This site on a DUF1292 domain-containing protein poses a problem of mixed chemistry. Its strands, loops and helices place many carboxylates beside aromatic and aliphatic side chains, so a binder must cover nonpolar surface while compensating any charged group it strips of water. The binder here is a nanobody, numbered sequentially along its chain. All structures and outcomes are computed predictions, with no experimental confirmation.

Target sequence: MSVSIKEAAMRRDEEGSYVGKTVFELEGHKAGYEINFFSKKGKDWDYSLSFADEPGSEELFLELDARLEEDDELFDLLLDAALDAEQA

Starting nanobody: QVQLVESGGGSVQAGGSLRLSCAASGSTSSINAMGWFRQAPGKEREGVAALRLAFGRAYYADSVKGRFTVSLDNAKNTVYLQMNSLKPEDTALYYCAAMQFFRSFKSSEANVNYWGQGTQVTVSA

Predicted complex (target, then binder):
Amino acid sequence: MSVSIKEAAMRRDEEGSYVGKTVFELEGHKAGYEINFFSKKGKDWDYSLSFADEPGSEELFLELDARLEEDDELFDLLLDAALDAEQA
Amino acid sequence: QVQLVESGGGSVQAGGSLRLSCAASGSTSSINAMGWFRQAPGKEREGVAALRLAFGRAYYADSVKGRFTVSLDNAKNTVYLQMNSLKPEDTALYYCAAMQFFRSFKSSEANVNYWGQGTQVTVSA
């Protein structure tokens, strides 16, 4: 599994919550993805997954979505890209 | 904003079934997941079931797996919770929740964007 980060950002909203984004590609997936992150306090994170541009395979999307919930290594890799972008 | 209206609560005997409904209205375009939480007297509110709206992926608390089913009617913007094989332990106030973001029930209660008013479910022994 190889991940290619294309874009990342993190900002604070008016209530001080974290709102982040990582745009990425995966080896074996033709479609690119956008993951959006949210956390009120920066401790517990939720996400929303979408295709970055053109829709791709629903089967692969669902496999990725399941993996993001279960695989902290992948999730944290994508989240850290967004968090690091805030420091830039 | 978004309004959530629950219905379908009530009393049943153990082993029975109930179906809860939650209709969403208002500015729903930013909502990516909907689901159900419950709170029993004297306990913290806990996640029960949730559904991602994009492709219908469902999530369940371990205590309800195999007994509860969450589903969506896209045309009516309505989420259902089918509760089968009910137990006295399922007695609680059940809340509909709408979320822009969702990963797991551990984190998501704090990040819920909209709550319904709750509907009571009571299961007699």
């Amino acid at each position: 599994m190889s991940v290619s980060i294309k874009e990342a950002a993190m900002r604070r909203d008016e209530e001080g919550s974290y709102v982040g984004k990582t745009v990425f590609e995966l080896e074996g997936h033709k479609a690119g993805y956008e993951i959006n992150f949210f956390s009120k306090k920066g401790k517990d994170w939720d996400y929303s997954l979408s295709f970055a541009d053109e829709p791709g395979s629903e089967e692969l999307f669902l496999e990725l979505d399941a993996r993001l919930e279960e695989d902290d290594e992948l999730f944290d890799l994508l989240l850290d890209a967004a968090l690091d972008a805030e420091q830039a | 904003q978004v309004q959530l209206v629950e219905s379908g609560g009530g009393s049943v005997q153990a082993g029975g079934s109930l179906r809860l409904s939650c209709a969403a209205s208002g500015s729903t375009s930013s909502i990516n997941a909907m689901g159900w939480f419950r709170q029993a007297p004297g306990k913290e509110r806990e996640g029960v079931a949730a559904l991602r709206l994009a492709f219908g992926r469902a999530y369940y608390a371990d205590s309800v797996k195999g007994r509860f089913t969450v589903s969506l009617d896209n045309a009516k913007n309505t989420v259902y919770l089918q509760m089968n094989s009910l137990k006295p332990e399922d007695t609680a106030l059940y809340y509909c929740a709408a979320m822009q973001f969702f990963r797991s029930f551990k984190s998501s209660e704090a990040n819920v964007n909209y709550w319904g008013q709750g509907t009571q479910v009571t299961v007699s022994a």

Each step mutates the template, meaning the best design so far. Mutated residues belong to the binder, and the partners they contact belong to the target.

Step 1 combines p.Phe55Lys in CDR2 with p.Phe102Tyr, p.Arg103Trp and p.Ser108Lys in CDR3. The starting design has no reliable placement on the target, so the old residues have no assignable contacts. The variant ranks lower in the prediction. Its placement is also uncertain, leaving the result unexplained.

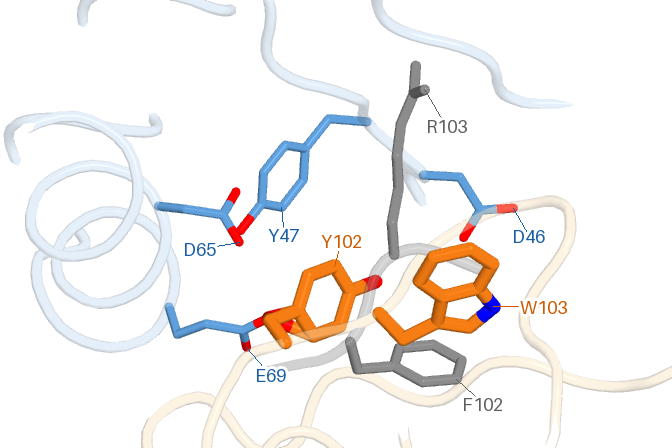
Binder p.Arg103Trp and p.Phe102Tyr with target Asp46, Tyr47, Asp65 and Glu69; old side chains are gray, new ones orange and target residues blue. Only one of the repeated predictions is pictured each time, with dashes for its possible hydrogen bonds; a bond that most other predictions lack is treated as absent in the text.

Step 2 makes p.Ser108Thr and p.Asn113Asp in CDR3, again with no prior contacts to assign. Predicted binding is improved, and this becomes the template. A defined complex emerges, with Thr108 hydrogen-bonding to target Asp46 through backbone and side chain, while Asp113 has no lasting partner. The branched threonine may help order the loop, but neither mutation is tested alone.

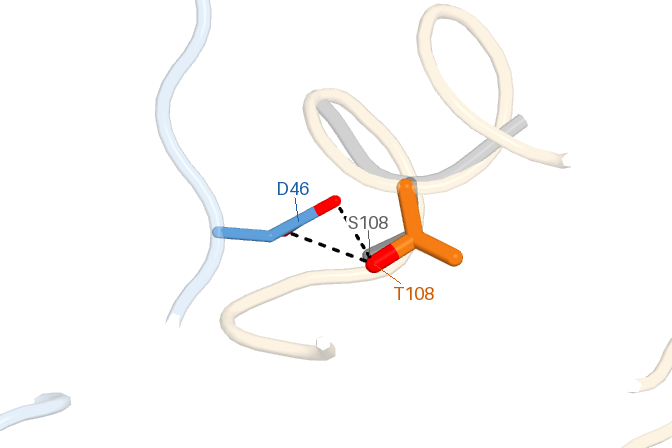
Binder p.Ser108Thr with target Asp46.

Step 3 introduces p.Arg52Lys, p.Arg57Thr, p.Phe102Met and p.Ser107Pro. Both CDR2 arginines form salt bridges with target Asp65 and Glu69, and Arg52 also hydrogen-bonds to Tyr47. Phe102 pairs backbone to backbone with Tyr47, and Ser107 hydrogen-bonds to Asp46. The variant is expected to be a much weaker binder and cannot be placed reliably. Removing two guanidinium groups from an acidic helix is a plausible contributor.

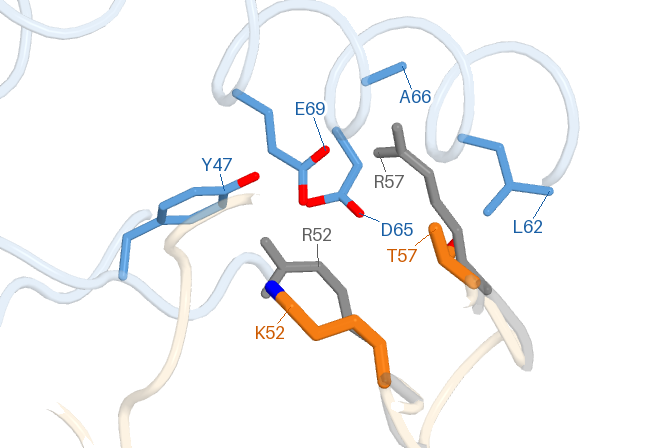
Binder p.Arg52Lys and p.Arg57Thr with target Tyr47, Asp65 and Glu69.

Step 4 changes CDR3 by p.Arg103His, p.Ser104Arg and p.Val112Ile. Arg103 lies against target Tyr47, Glu69 and Phe75, hydrogen-bonds to the Leu68 and Glu69 backbone, and forms a salt bridge with Asp72. Ser104 grazes Asp46, and the Val112 backbone bonds to Lys40. The variant comes out far behind in the prediction, without a settled pose. Histidine, shorter and mostly neutral, probably cannot span the arginine's partners.

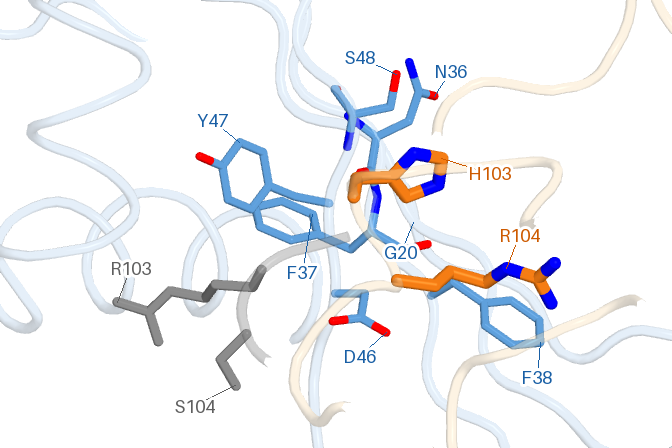
Binder p.Arg103His and p.Ser104Arg with target Phe38, Asp46 and Tyr47.

Step 5 joins p.Arg52Lys and p.Phe102Met, both at contacts with target Tyr47, to p.Asn111Trp and p.Val112Tyr. Asn111 rests on Phe38 and hydrogen-bonds to Asp46 and the Lys40 and Asp44 backbone, next to the Val112 bond with Lys40. Predicted binding is sharply reduced and the pose becomes uncertain. Two large rings may crowd this polar loop contact.

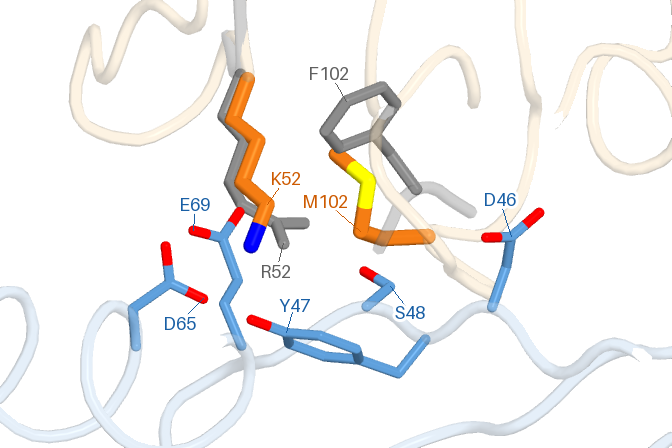
Binder p.Arg52Lys and p.Phe102Met with target Tyr47, Asp65 and Glu69.

Step 6 comprises p.Asn32Ser in CDR1, p.Phe101Leu and p.Phe102Leu. Asn32 hydrogen-bonds to target Ser48, Phe101 covers the strand surface at Asn36, Phe37, Phe38, Asp46, Tyr47 and Ser48, and Phe102 pairs with the Tyr47 backbone. The design ranks far lower, with no dependable placement. Leucine may cover this surface less well than a flat ring.

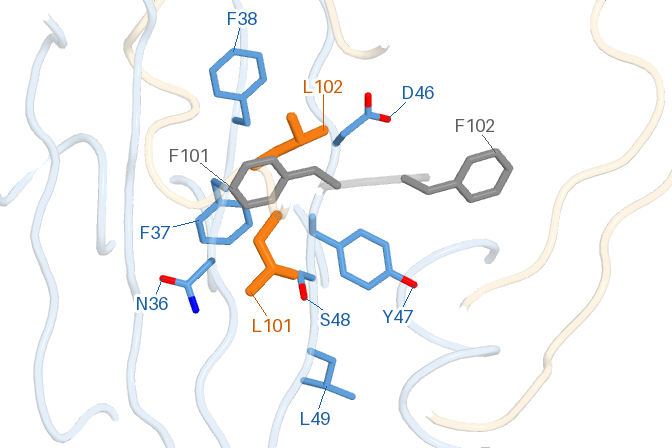
Binder p.Phe101Leu and p.Phe102Leu with target Asn36, Phe37, Phe38 and Tyr47.

In step 7, p.Asn32Thr, p.Phe102Met and p.Ser104Asn alter residues that meet target Ser48, Tyr47 and, faintly, Asp46. The variant comes out behind in the prediction and its pose is unresolved. Methionine could in principle keep the backbone pairing, so the contacts offer no clear cause.

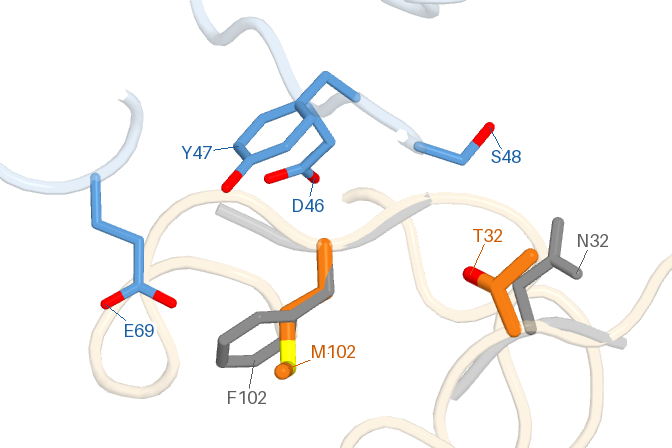
Binder p.Phe102Met and p.Asn32Thr with target Asp46, Tyr47 and Ser48.

Step 8 applies p.Arg52Met and p.Arg57Lys to the residues bridging target Asp65 and Glu69, and p.Ser107Asn and p.Asn111Ser to two partners of Asp46. A much weaker binder is expected, and no firm pose is found. Methionine has no charge and lysine offers fewer hydrogen-bonding directions than arginine, which may loosen the hold on the helix.

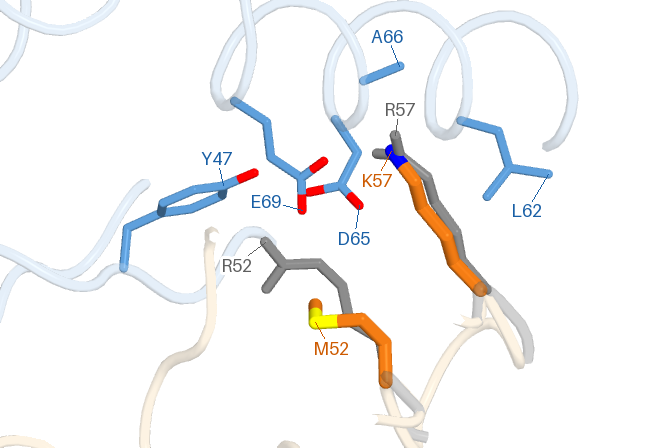
Binder p.Arg57Lys and p.Arg52Met with target Tyr47, Asp65 and Glu69.

Step 9 revisits those salt bridges with p.Arg52Ser and p.Arg57Lys, adding p.Thr108Asp at a hydrogen bond to target Asp46. Predicted binding is greatly reduced, with no trustworthy placement. Positive charge is lost and a carboxylate arrives near Asp46, and either could be costly.

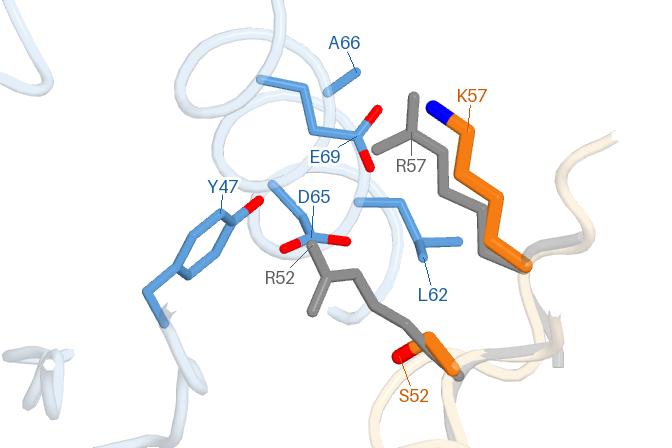
Binder p.Arg57Lys and p.Arg52Ser with target Tyr47, Asp65 and Glu69.

Step 10 groups p.Ala33Val, p.Arg52Asp, p.Arg57Lys and p.Asn111Ser. Ala33 has no persistent contact, the arginines engage target Asp65 and Glu69, and Asn111 meets Phe38 and Asp46. The variant ranks far lower and lacks a defined pose. Asp52 would face two like charges, making repulsion a likely factor.

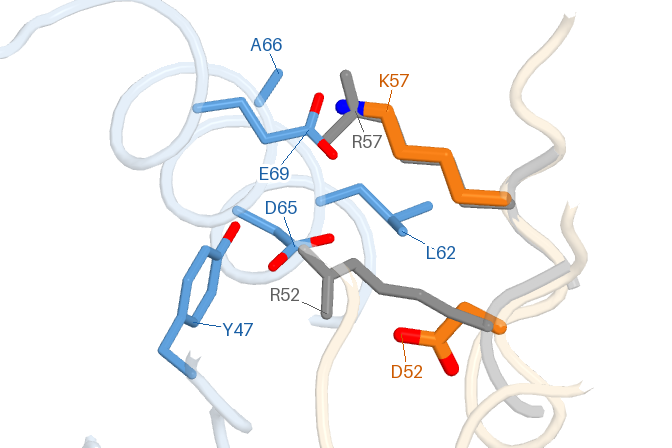
Binder p.Arg57Lys and p.Arg52Asp with target Tyr47, Asp65 and Glu69.

Step 11 pairs p.Arg103Tyr, at the residue reaching target Tyr47, Phe75 and Asp72, with p.Asp113Leu, at one without a steady partner. The pair comes out far behind in the prediction, and the complex is no longer well defined. Tyrosine could pack against rings but cannot form the salt bridge, so position 103 is the likelier cause.

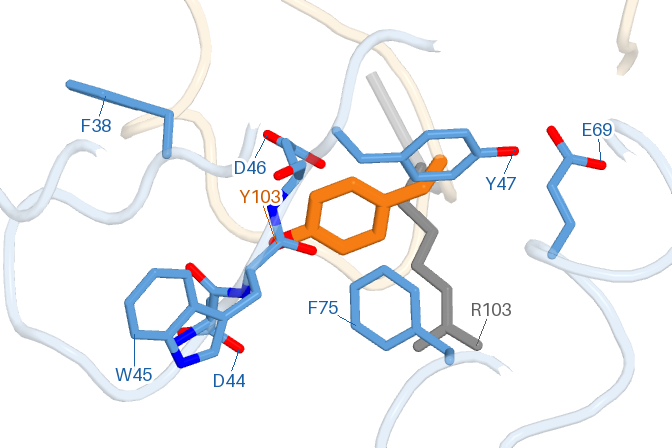
Binder p.Arg103Tyr with target Asp46, Tyr47, Glu69 and Phe75.

Step 12 makes only p.Phe101Ile, replacing the ring that lies across target Asn36 to Phe38 and Asp46 to Ser48. Predicted binding is strongly reduced and the pose is lost. Hydrophobicity alone is evidently insufficient here, and the breadth of the aromatic ring probably matters.

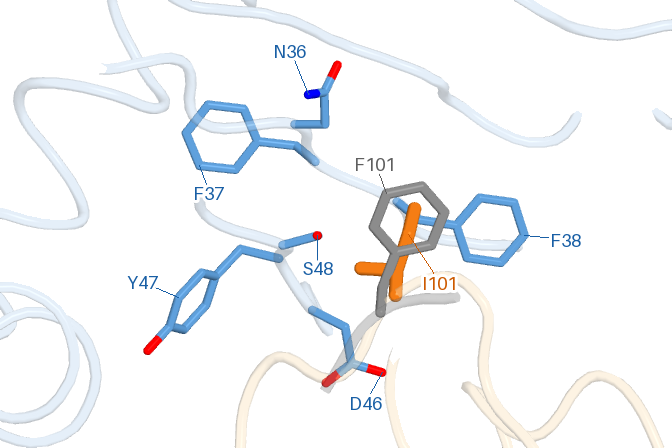
Binder p.Phe101Ile with target Asn36, Phe37, Phe38 and Tyr47.

Step 13 makes only p.Phe55Ile, where the ring sits against target Glu58, Phe61 and Leu62. The variant is expected to be a stronger binder and becomes the template. Ile55 packs against Ala66 instead. Binder Arg57 gains a salt bridge to target Glu70 and binder Lys106 one to Asp46, while both CDR2 arginines lose some packing. The benefit may come from this rearrangement of charges.

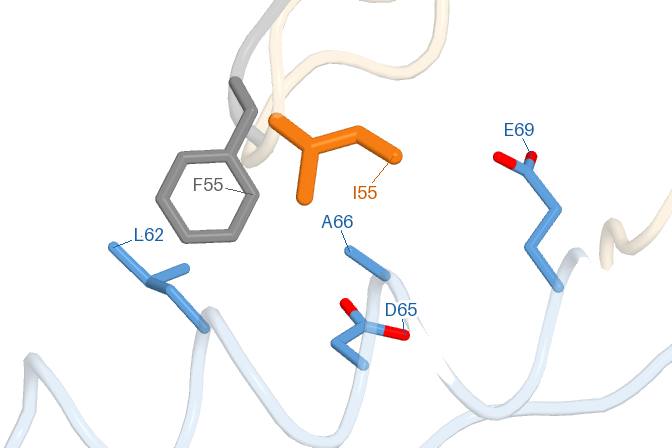
Binder p.Phe55Ile with target Leu62, Asp65, Ala66 and Glu69.

Step 14 combines p.Ile55Phe, p.Tyr59Ile and p.Ala110Gly. Ile55 touches target Ala66, Tyr59 in CDR2 hydrogen-bonds to Glu69, and Ala110 has no regular contact. Predicted binding is greatly improved, and all three mutations are carried forward. Phe55 now nestles among target Phe51, Glu58, Phe61 and Leu62, Ile59 packs against Glu69, and Gly110 brushes Lys40. Binder Ala54 reaches target Phe61, although salt bridges from Arg52 to Glu69 and Arg57 to Glu70 disappear. Because the step 2 design also has Phe55, the advance over it rests on Ile59, Gly110 or both, perhaps by letting the loops seat more closely.

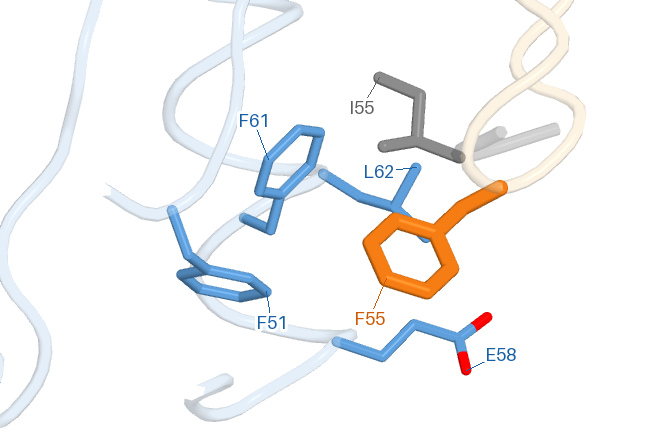
Binder p.Ile55Phe with target Phe51, Glu58, Phe61 and Leu62.

Step 15 introduces p.Phe55Thr at that largely nonpolar patch, p.Ile59Tyr against target Glu69, and p.Ser104Glu at a glancing contact with Asp46 and Glu69. The design ranks far lower in the prediction. Tyr59 regains its hydrogen bond, but Thr55 only skims Leu62 and Asp65, and Glu104 lies near Asp46. Lost nonpolar coverage and charge repulsion may both contribute.

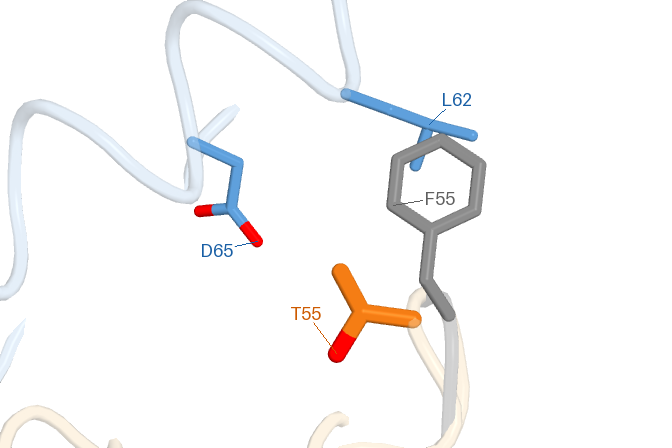
Binder p.Phe55Thr with target Leu62 and Asp65.

Step 16 makes p.Ala33Val, p.Ser104Thr, p.Ser107Asn and p.Glu109Asp. Ala33 has no stable partner, while the others make only light contact: Ser104 with target Asp46 and Glu69, Ser107 with Asp44 to Asp46, and Glu109 with Asp44. The variant comes out ahead in the prediction and becomes the template. Asn107 packs against Asp44 and hydrogen-bonds to Asp46 and the Trp45 backbone, and binder Arg52 recovers its bridge to Glu69. Thr104 stays marginal, and Val33 and Asp109 have no steady contact. The longer reach of the amide at 107 is a plausible, unisolated explanation.

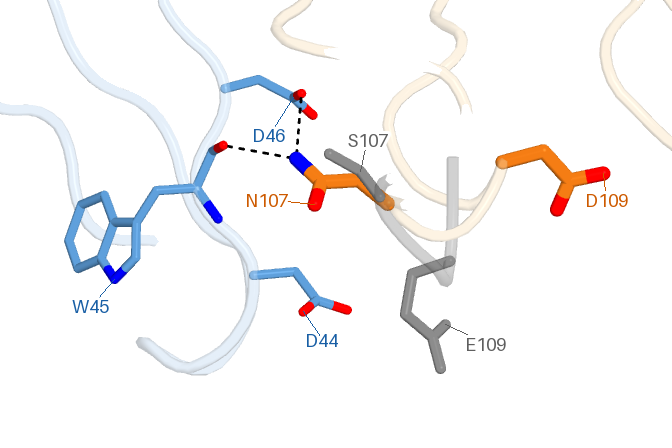
Binder p.Glu109Asp and p.Ser107Asn with target Asp44, Trp45 and Asp46.

Step 17 combines p.Phe101Leu on the target strands, p.Arg103Tyr at the Asp72 salt bridge, and p.Thr108Lys at what is now a faint contact with Asp44. The variant is expected to be a far weaker binder, with no credible pose. This is consistent with the earlier losses involving positions 101 and 103.

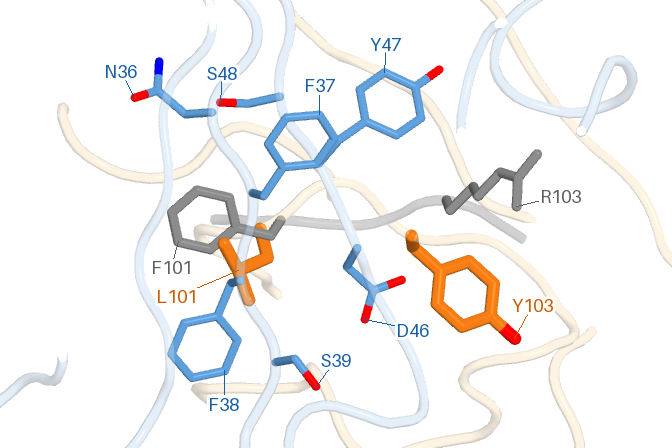
Binder p.Arg103Tyr and p.Phe101Leu with target Phe37, Phe38, Asp46 and Tyr47.

Step 18 introduces p.Phe55Trp, p.Arg57Asn and p.Arg103Asn. Phe55 occupies the patch around target Phe61, Arg57 bridges Asp65 and Glu69, and Arg103 bridges Asp72. Predicted binding is heavily reduced and placement is unreliable. Short, neutral amides probably cannot replace the arginines, and the effect of tryptophan cannot be separated.

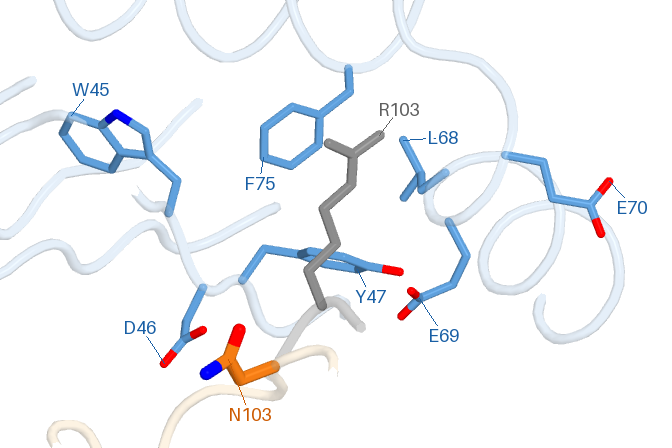
Binder p.Arg103Asn with target Tyr47, Leu68, Glu69 and Phe75.

Step 19 makes p.Arg52Phe, p.Asn111Ser and p.Asp113Asn. Arg52 engages target Tyr47, Asp65 and Glu69, Asn111 contacts Phe38 and Asp46, and Asp113 has no steady partner. The variant ranks lower, although it keeps a pose. Phe52 only grazes Tyr47 and Asp65, Ser111 retains the Asp46 hydrogen bond without the packing, and Asn113 remains unengaged. Binder Arg57 takes up a hydrogen bond to target Tyr47, which may partly offset the lost salt bridges.

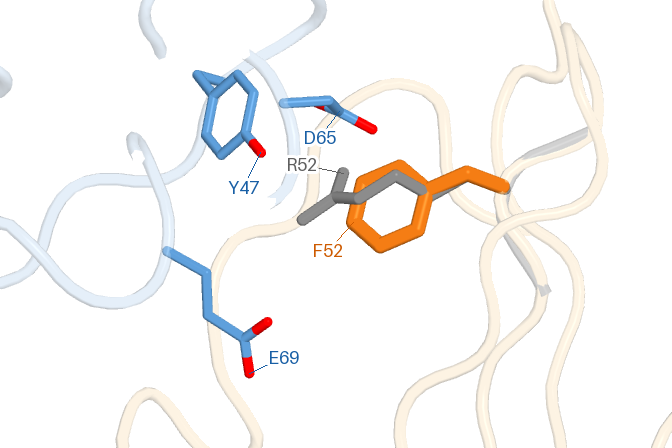
Binder p.Arg52Phe with target Tyr47, Asp65 and Glu69.

The step 16 design is the best overall. It ranks far higher than the start and has a confidently predicted interface.

Final nanobody: QVQLVESGGGSVQAGGSLRLSCAASGSTSSINVMGWFRQAPGKEREGVAALRLAFGRAIYADSVKGRFTVSLDNAKNTVYLQMNSLKPEDTALYYCAAMQFFRTFKNTDGNVDYWGQGTQVTVSA

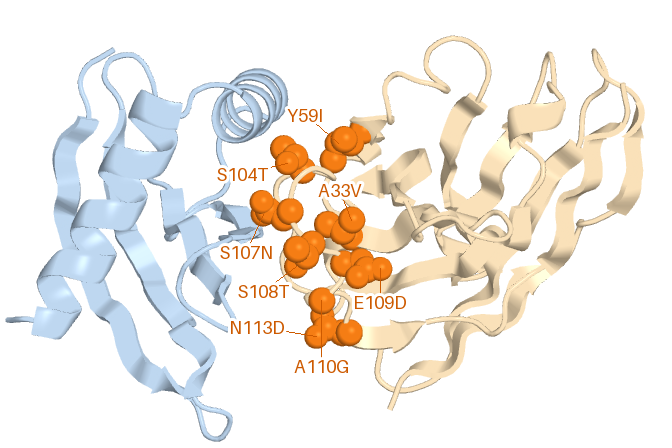
The final complex, with the target pale blue, the binder pale orange and side chains that differ from the start as orange spheres.

The predictions favor a binder that meets the target's acidic helical surface with arginines: Arg52 and Arg57 for target Asp65 and Glu69, and Arg103 for Asp72 and nearby backbone carbonyls. Every variant replacing one of them ranks lower, though always alongside other mutations. The clearest single preference is for an aromatic ring at binder position 101, over the target strands around Phe38 and Tyr47, with the neighboring Phe102 backbone pairing with Tyr47.

Binder position 55 appears to suit a hydrophobic side chain. Isoleucine ranks higher in the earlier setting, while the best design uses phenylalanine against target Phe51 and Phe61, together with Ile59 and Gly110. Around target Asp46, the favored design offers neutral hydrogen-bond donors at 107 and 111. The predictions argue against an aliphatic residue at 101 and, less directly, against shortening or neutralizing the arginines, adding bulk at 111 and 112, or placing carboxylates opposite target Asp46, Asp65 and Glu69.